# Side-chain changes in a minibinder against uS8

The target is small ribosomal subunit protein uS8.

Target sequence: MVMTDPIADMLTRIRNANMVRHEKLEIPASKLKREIAEILKREGFIRDVEFVEDSKQGIIRVFLKYGQNNERVITGLKRISKPGLRVYAKSNEVPRVLNGLGIAIISTSQGVLTDKEARAKQAGGEVLAYVW

Starting binder sequence: HLSKKEEKKQRKENKKYAKIDIRFNRRLIRMVDRLLKEGKFDAAEVKLDIDLIFLDLAALMQYGTKKQQKKVRKLEKKLKKLEAIWYAQQ

This is the structural model for those sequences.
């Protein structure tokens, strides 16, 4: 079955696993999904990510992060640009999310970046998602 | 599908998580209130923040208890007042 929006699928799997406090989840890999997962790790939203070979496109293993009282670190994820309705922003149009408590994930010619990184590199692009 | 035991555990956990999420969103609403009062803000960024907080509150209506839903509705009313202030400043 062909997936209509693989990024939305990734975000939904993370949201569901996070809601029930799973330690980890697996997602079919792609280059873009790997780049998003690396952003989530370096921004502190997830604990870790592994890339596992499987005779196909591979598997992304995401290790979720929780606080002392099993509090969710990720509060929300929102898919912004979708197949059939793409959303773009220039470098000076990339917003701060929740005054810096969240991030925007932007696909640019210089790679997949956060809103802060995109502004620093003066790179605009497709706004993939907000995470907070 | 969940067993009766699993459903009861999930409801207890949802109540716990909704309490935390309500507290978090109350703090976010206070942040928006402060930004609007200070007067030095990017209008589009504050509107985005308002919209994301509304999404959080809508989600809370799906898993919080009826008592918690009352708290969420109070937060929604406050956020709507802040949104009106935002529009008035445009």
């Amino acid at each position: 079955m062909v997936m209509t929006d693989p990024i939305a699928d990734m975000l939904t799997r993370i949201r569901n696993a996070n809601m029930v406090r799973h330690e980890k989840l697996e997602i079919p890999a792609s280059k873009l999904k790997r780049e998003i997962a690396e952003i989530l790790k370096r921004e502190g939203f997830i604990r870790d990510v592994e890339f596992v070979e499987d005779s196909k496109q591979g598997i992304i293993r995401v290790f979720l992060k929780y606080g002392q009282n099993n509090e969710r670190v990720i509060t929300g994820l929102k898919r912004i640009s979708k197949p059939g309705l793409r959303v773009y922003a220039k470098s000076n149009e990339v917003p701060r999310v929740l005054n810096g408590l969240g991030i925007a994930i932007i696909s640019t010619s210089q790679g997949v970046l956060t809103d802060k990184e995109a502004r620093a590199k003066q790179a605009g692009g497709e706004v993939l998602a907000y995470v907070w | 599908h969940l067993s009766k035991k699993e459903e009861k555990k999930q409801r207890k956990e949802n109540k716990k998580y909704a309490k935390i999420d309500i507290r978090f969103n109350r703090r976010l609403i206070r942040m928006v209130d402060r930004l609007l009062k200070e007067g030095k803000f990017d209008a589009a960024e504050v509107k985005l923040d308002i919209d994301l907080i509304f999404l959080d509150l809508a989600a809370l209506m799906q898993y919080g208890t009826k008592k918690q839903q009352k708290k969420v509705r109070k937060l929604e009313k406050k956020l709507k007042k802040l949104e009106a202030i935002w529009y008035a400043q445009q």

All structures and binding effects are computed rather than measured, and may be mistaken.

## 1. Y17W

The first change replaces Y17, which sits on the binder's first helix and rests against target R21. The predicted affinity trails that of the baseline, here the starting design. The variant has no reliable placement on the target, so its contacts offer no explanation, though the larger indole may be hard to accommodate. The change is dropped.

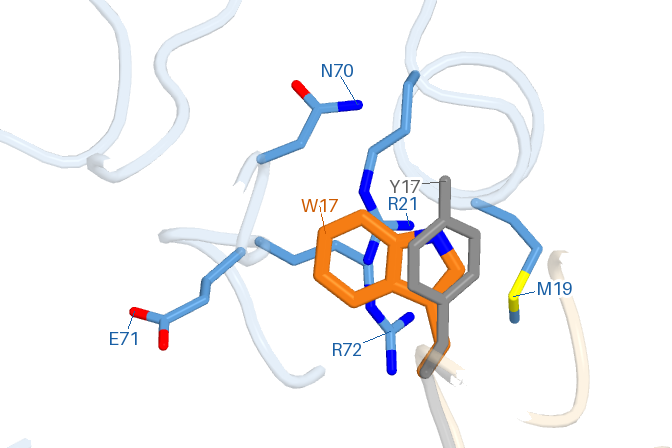
Y17W overlaid on the earlier pose near target R21, N70, E71 and R72, with the old side chain gray, the new one orange and target residues blue. Each close-up shows one of several predicted models, with close polar atoms joined by dashes; only those that persist from model to model count as bonds in the text.

## 2. L52I

L52, on the binder's second helix, lies against target W132. Changing it to isoleucine is predicted to improve binding. I52 keeps that contact and also reaches target L98, suggesting that its branched shape fits better between the two hydrophobic side chains. L52I enters the baseline.

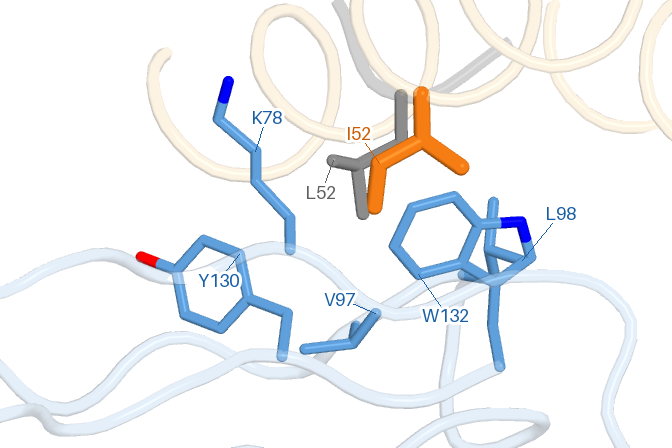
L52I with target V97, L98, Y130 and W132.

## 3. E45R

Binder E45, on the second helix, touches target P95 and R96 and hydrogen-bonds to the R96 backbone. Following E45R, predicted affinity decreases sharply. No dependable binding mode emerges. Arginine plausibly loses the backbone bond while bringing a positive charge close to R96, and E45 stays.

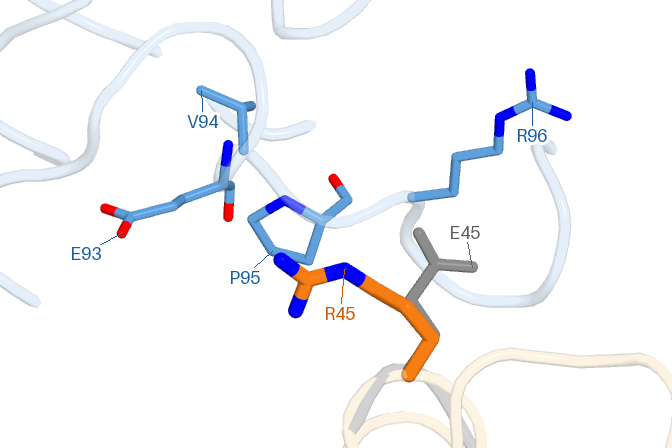
E45R overlaid on the earlier pose beside target V94, P95 and R96.

## 4. I20L and L55K

Binder I20, on the first helix, contacts target E71, while L55, on the second, only grazes target K78 and W132. The computed effect of I20L with L55K is strongly unfavorable. L20 still meets E71, and K55 lies against W132. A lysine near K78 could be repelled, but neither change is tested alone. Both are discarded.

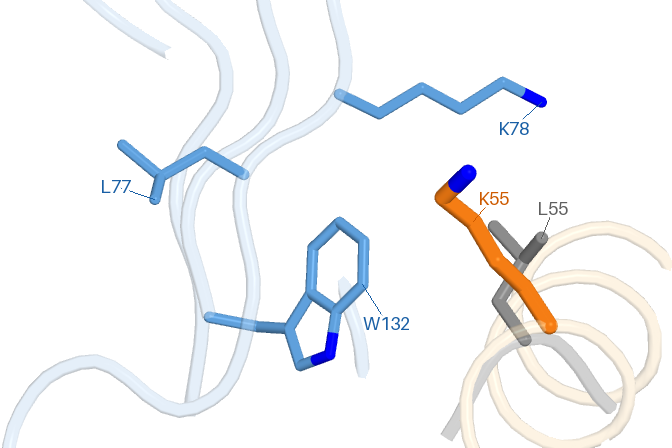
L55K with target L77, K78 and W132.

## 5. D21L and I52S

On the binder's first helix, D21 forms a salt bridge with target R72, and on the second, I52 touches target L98 and W132. With D21L and I52S, the modelled grip is much looser than before, and the binder's position becomes uncertain. Leucine cannot pair with a charge and serine offers little hydrophobic surface, so either loss could be responsible. Neither change is kept.

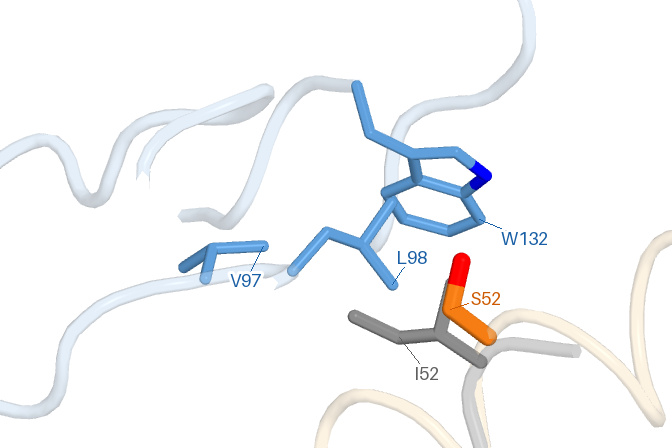
I52S overlaid on the earlier pose among target V97, L98 and W132.

## 6. Y17D and L48Q

Binder Y17 leans on target R21, and L48, on the second helix, covers target P95 and Y130. The affinity predicted for Y17D with L48Q falls below the baseline's.

D17 forms salt bridges with target R21 and R72, while Q48 stays against Y130 and hydrogen-bonds to it and to the target's R96 backbone. Binder Y63 gains a hydrogen bond to R72, but positions 45 and 48 both lose P95. The new polar bonds may not repay the lost nonpolar contact and the cost of shedding water. The pair is set aside.

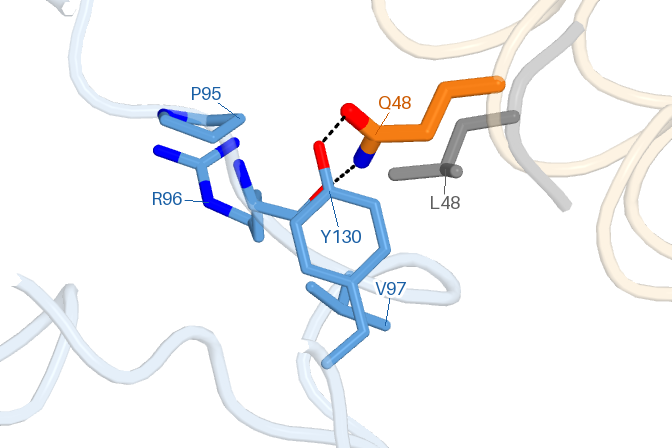
L48Q with target P95, R96, V97 and Y130.

## 7. L28K

L28, on the binder's first helix, sits against target L98. Changing it to lysine is expected to impair binding. K28 still reaches L98, but binder M31 loses contact with target N99. A charged side chain is probably a poor partner for the target's leucine, and L28 remains.

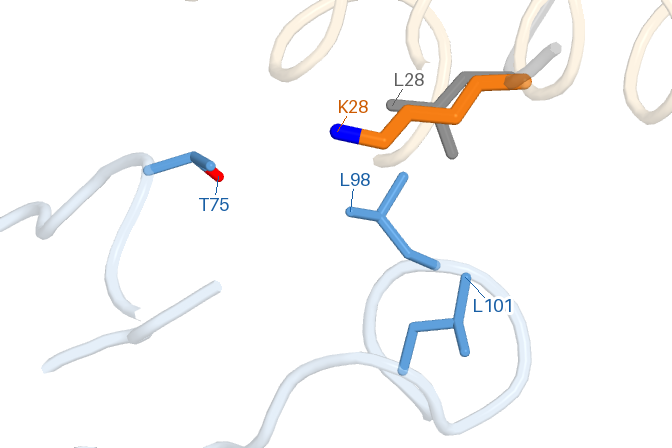
L28K with target T75, L98 and L101.

## 8. K16Y and D49P

Binder K16, on the first helix, brushes target N69 and N70. D49, on the second, touches target L98 and hydrogen-bonds to its backbone. After K16Y and D49P, computed affinity drops steeply, and no trustworthy complex results. Proline cannot supply that side-chain bond and tends to distort helices, making it the likelier cause, although K16Y may contribute. The baseline is unchanged.

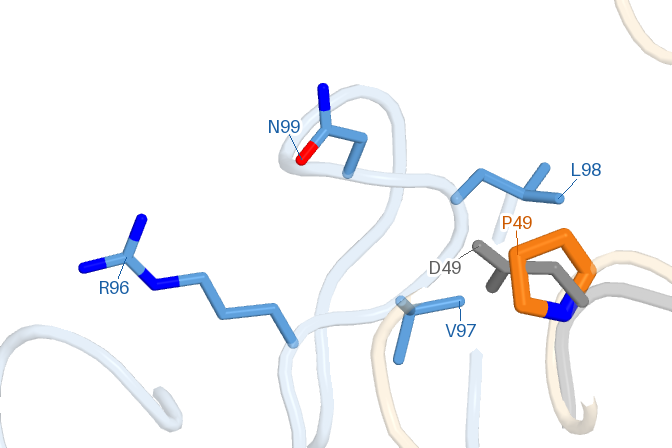
D49P overlaid on the earlier pose beside target R96, V97, L98 and N99.

## 9. N14E

N14, on the binder's first helix, has no persistent contact with the target. The predicted effect of N14E is essentially null. E14 also finds no lasting partner, which probably explains why the added charge matters so little. The change is not adopted at this step.

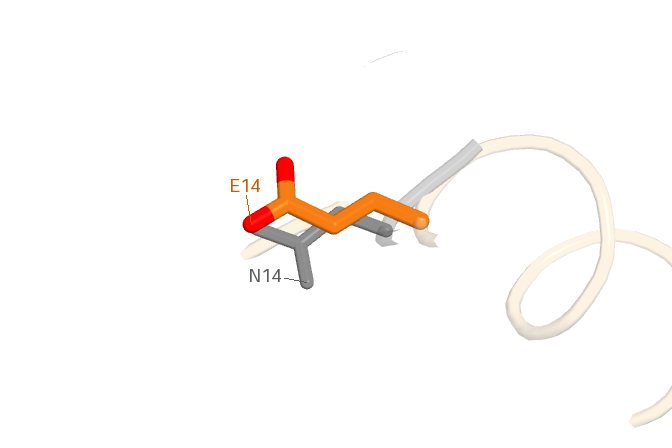
N14E, with no target residue close enough to be drawn.

## 10. N14E and D56M

N14E now accompanies a change at D56, which lies on the binder's second helix and both touches and hydrogen-bonds to target W132. This variant's predicted hold on the target is tighter than before.

M56 gives up the hydrogen bond but stays against W132, and E14 still lacks a partner. Since N14E alone is about neutral, D56M probably supplies the gain. A flexible, nonpolar side chain may suit the indole better than a carboxylate that must shed water. Both changes join the baseline.

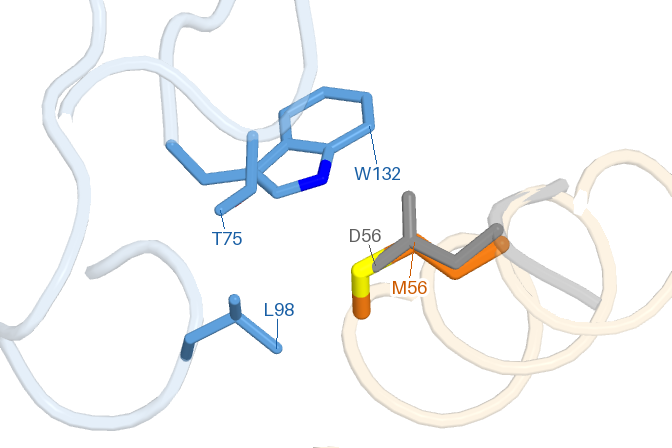
D56M with target T75, L98 and W132.

## 11. Y17K and D49N

Binder Y17 now contacts target R21 and hydrogen-bonds to target N70, while binder D49 holds the backbone of target L98. The modelled affinity with Y17K and D49N lags far behind the baseline's.

K17 touches R21 and N70 and bonds to the N70 backbone, but brings its positive charge close to R21. N49 preserves the aspartate's contacts without its charge. Binder F24 and L55 gain contact with target L101 and W132, respectively, and binder M31 loses L98. Repulsion at position 17 and the lost charge at 49 are both plausible causes. Neither change is retained.

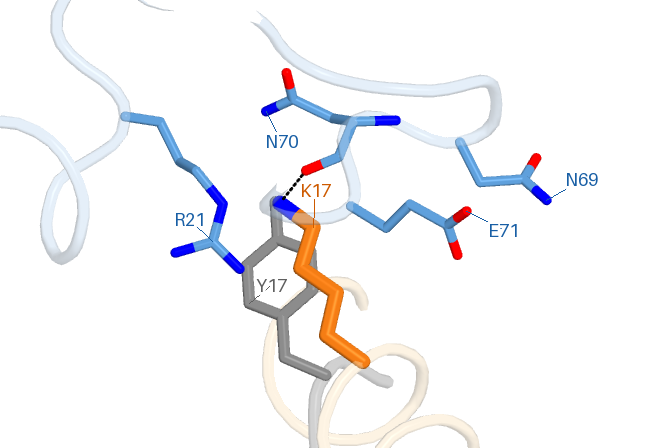
Y17K with target R21, N69, N70 and E71.

## 12. E45R

E45R is tried again on the updated baseline, where binder E45 has a salt bridge to target R96 alongside its backbone bond and its contacts with P95 and R96. The change is predicted to weaken binding severely. Once more the binder cannot be placed reliably, consistent with an attraction to R96 turning into repulsion. E45 is retained.

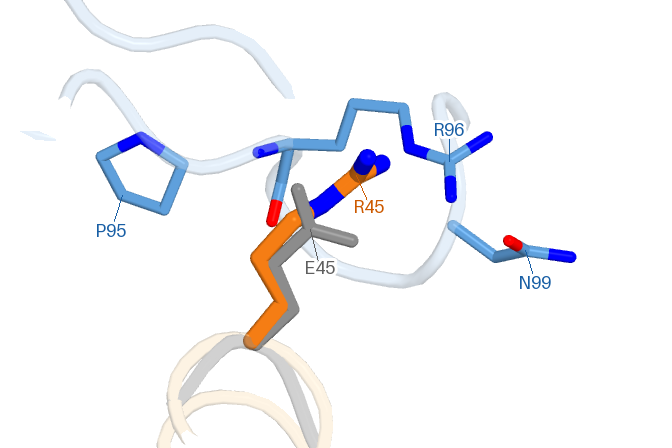
E45R overlaid on the earlier pose near target P95, R96 and N99.

## 13. K16E and D49N

Binder K16 here hydrogen-bonds to the backbone of target N69, and binder D49 to that of target L98. Following K16E and D49N, expected affinity decreases greatly.

E16 makes no lasting contact, while N49 again keeps the L98 interactions. D49N is common to this step and step 11, which suggests that the charge matters, perhaps because a carboxylate accepts a backbone hydrogen bond more strongly than an amide. The lost N69 bond could also contribute, and both changes are dropped.

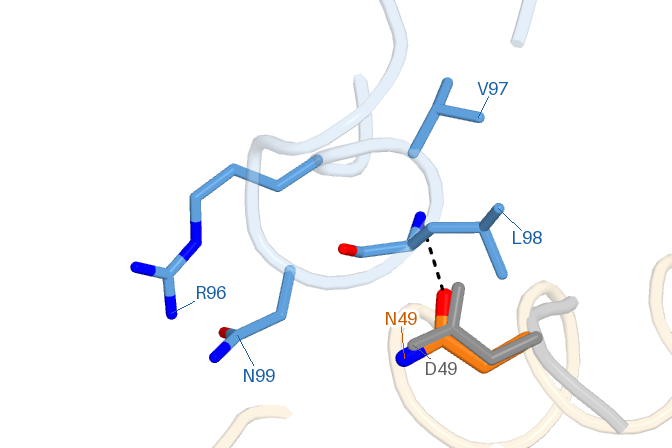
D49N with target R96, V97, L98 and N99.

## 14. Y17Q

This step changes only binder Y17, which touches target R21 and bonds to target N70. The computed effect of Y17Q is favorable.

Q17 hydrogen-bonds to target R21 and the R72 backbone, and lies against E71 and R72. Binder E14 now forms salt bridges with both arginines, and binder F24 meets target L101. Meanwhile, binder D21 loses its bridge to R72 and M31 loses target L98. The slimmer, neutral glutamine seems to fit this polar loop region while letting E14 engage, which the aromatic residues may hinder. Y17Q is carried forward.

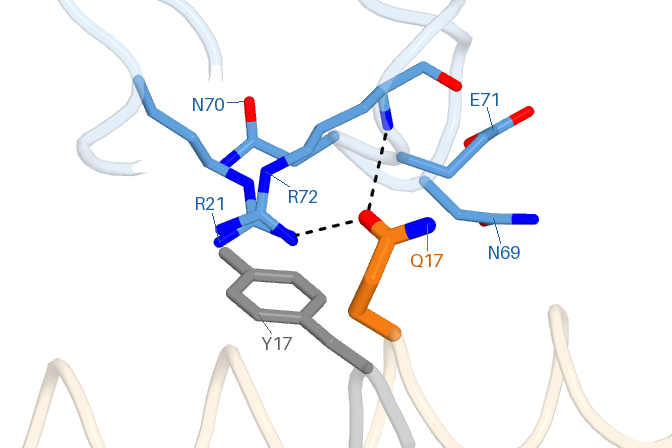
Y17Q with target R21, N70, E71 and R72.

## 15. Q17E and D49M

Binder Q17 bonds to target R21 and the R72 backbone, and binder D49 to the backbone of target L98. With Q17E and D49M, the predicted grip is far looser than before, and the binding mode is unresolved. Methionine cannot replace the aspartate's hydrogen bond, and glutamate lacks glutamine's donor group, so either may be at fault. The baseline keeps Q17 and D49.

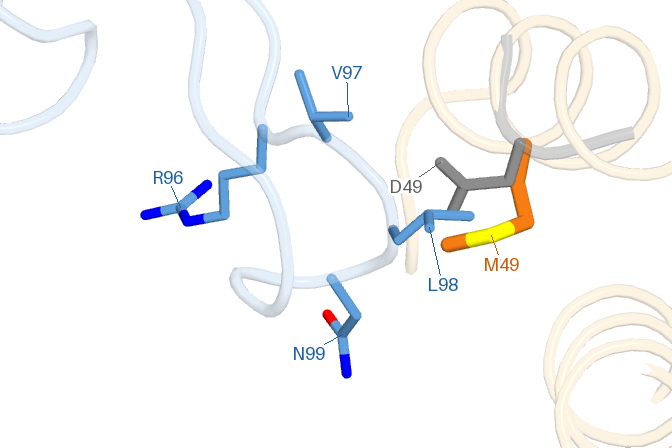
D49M overlaid on the earlier pose beside target R96, V97, L98 and N99.

## 16. F24L and L35F

On the binder's first helix, F24 rests against target L101, while L35 has no consistent partner. The predicted affinity conferred by F24L with L35F exceeds the baseline's. L24 only skims L101, whereas F35 reaches target N99. The ring may extend the interface, or the smaller residue at 24 may let the helix settle, but the two effects cannot be separated. Both changes are adopted.

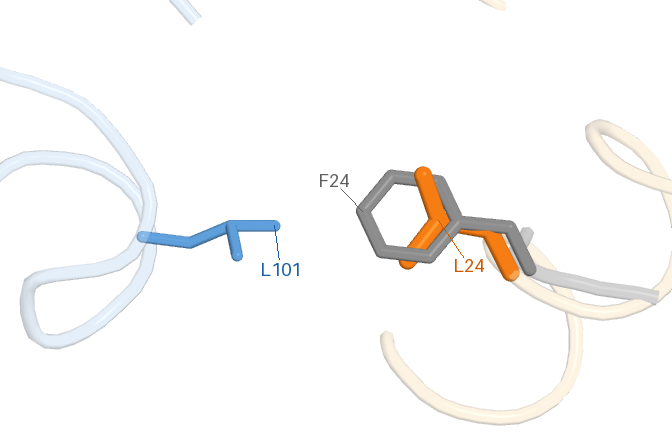
F24L with target L101.

## 17. E13M

E13, on the binder's first helix, makes only glancing contact with target R21 and N70. E13M leaves predicted binding about where it was. M13 lies more fully against both residues, but nonpolar contact at this polar edge apparently adds little. E13 stays.

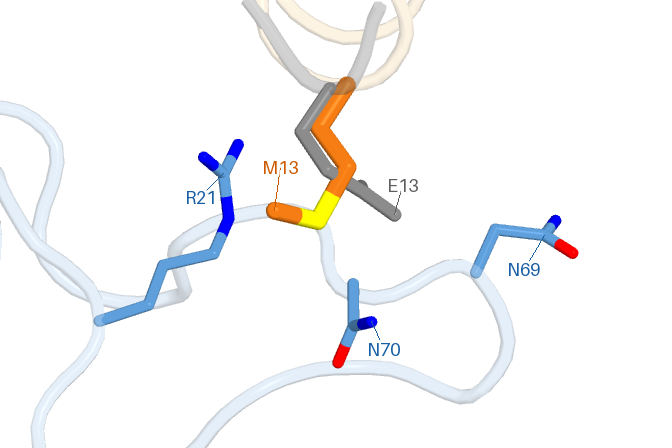
E13M with target R21, N69 and N70.

## 18. L55F

Binder L55, on the second helix, sits against target W132. Following L55F, modelled affinity decreases sharply. F55 still touches W132, so the contacts do not explain the loss, though a rigid ring may fit this space poorly. The change is discarded.

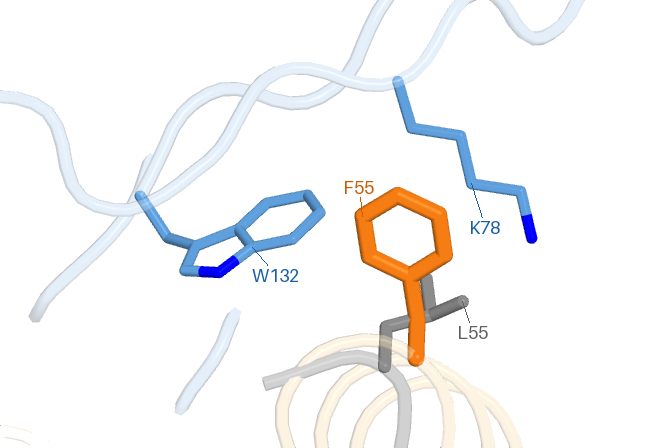
L55F with target K78 and W132.

## 19. The resulting design and what the predictions favor

The best design is the baseline from step 16, carrying N14E, Y17Q, F24L, L35F, L52I and D56M. It is predicted to bind far better than the starting design, with a confidently modelled interface.

Final binder sequence: HLSKKEEKKQRKEEKKQAKIDIRLNRRLIRMVDRFLKEGKFDAAEVKLDIDIIFLMLAALMQYGTKKQQKKVRKLEKKLKKLEAIWYAQQ

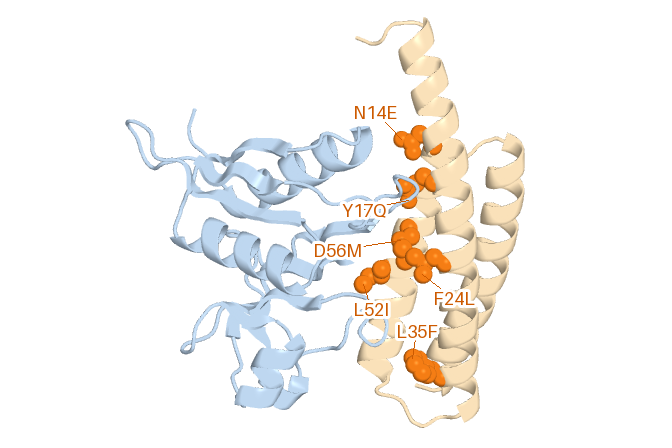
The final complex, with the target pale blue, the binder pale orange and side chains that differ from the start as orange spheres.

The predictions favor aliphatic side chains over the target's hydrophobic patch: binder L28 and M31 against L98, I52 between L98 and W132, and L55 and M56 against W132. Binder L48 covers target P95 and Y130, and F35 reaches target N99, although its benefit is seen only together with F24L.

Beside this patch, they favor two acidic binder residues: E45 for the side chain and backbone of target R96, and D49 for the backbone of target L98. Every variant that replaces either fares far worse, although D49 is never changed alone. Near target R21 and R72, the preferred arrangement is a neutral hydrogen-bonding glutamine at binder position 17 with a glutamate at 14, while binder I20 contacts target E71.

The predictions argue against arginine at binder position 45, lysine at 28, tryptophan at 17 and phenylalanine at 55. On the weaker evidence of paired changes, they also disfavor a charge at 17, lysine at 55, polar residues at 48 and 52, and any loss of the carboxylate at 49.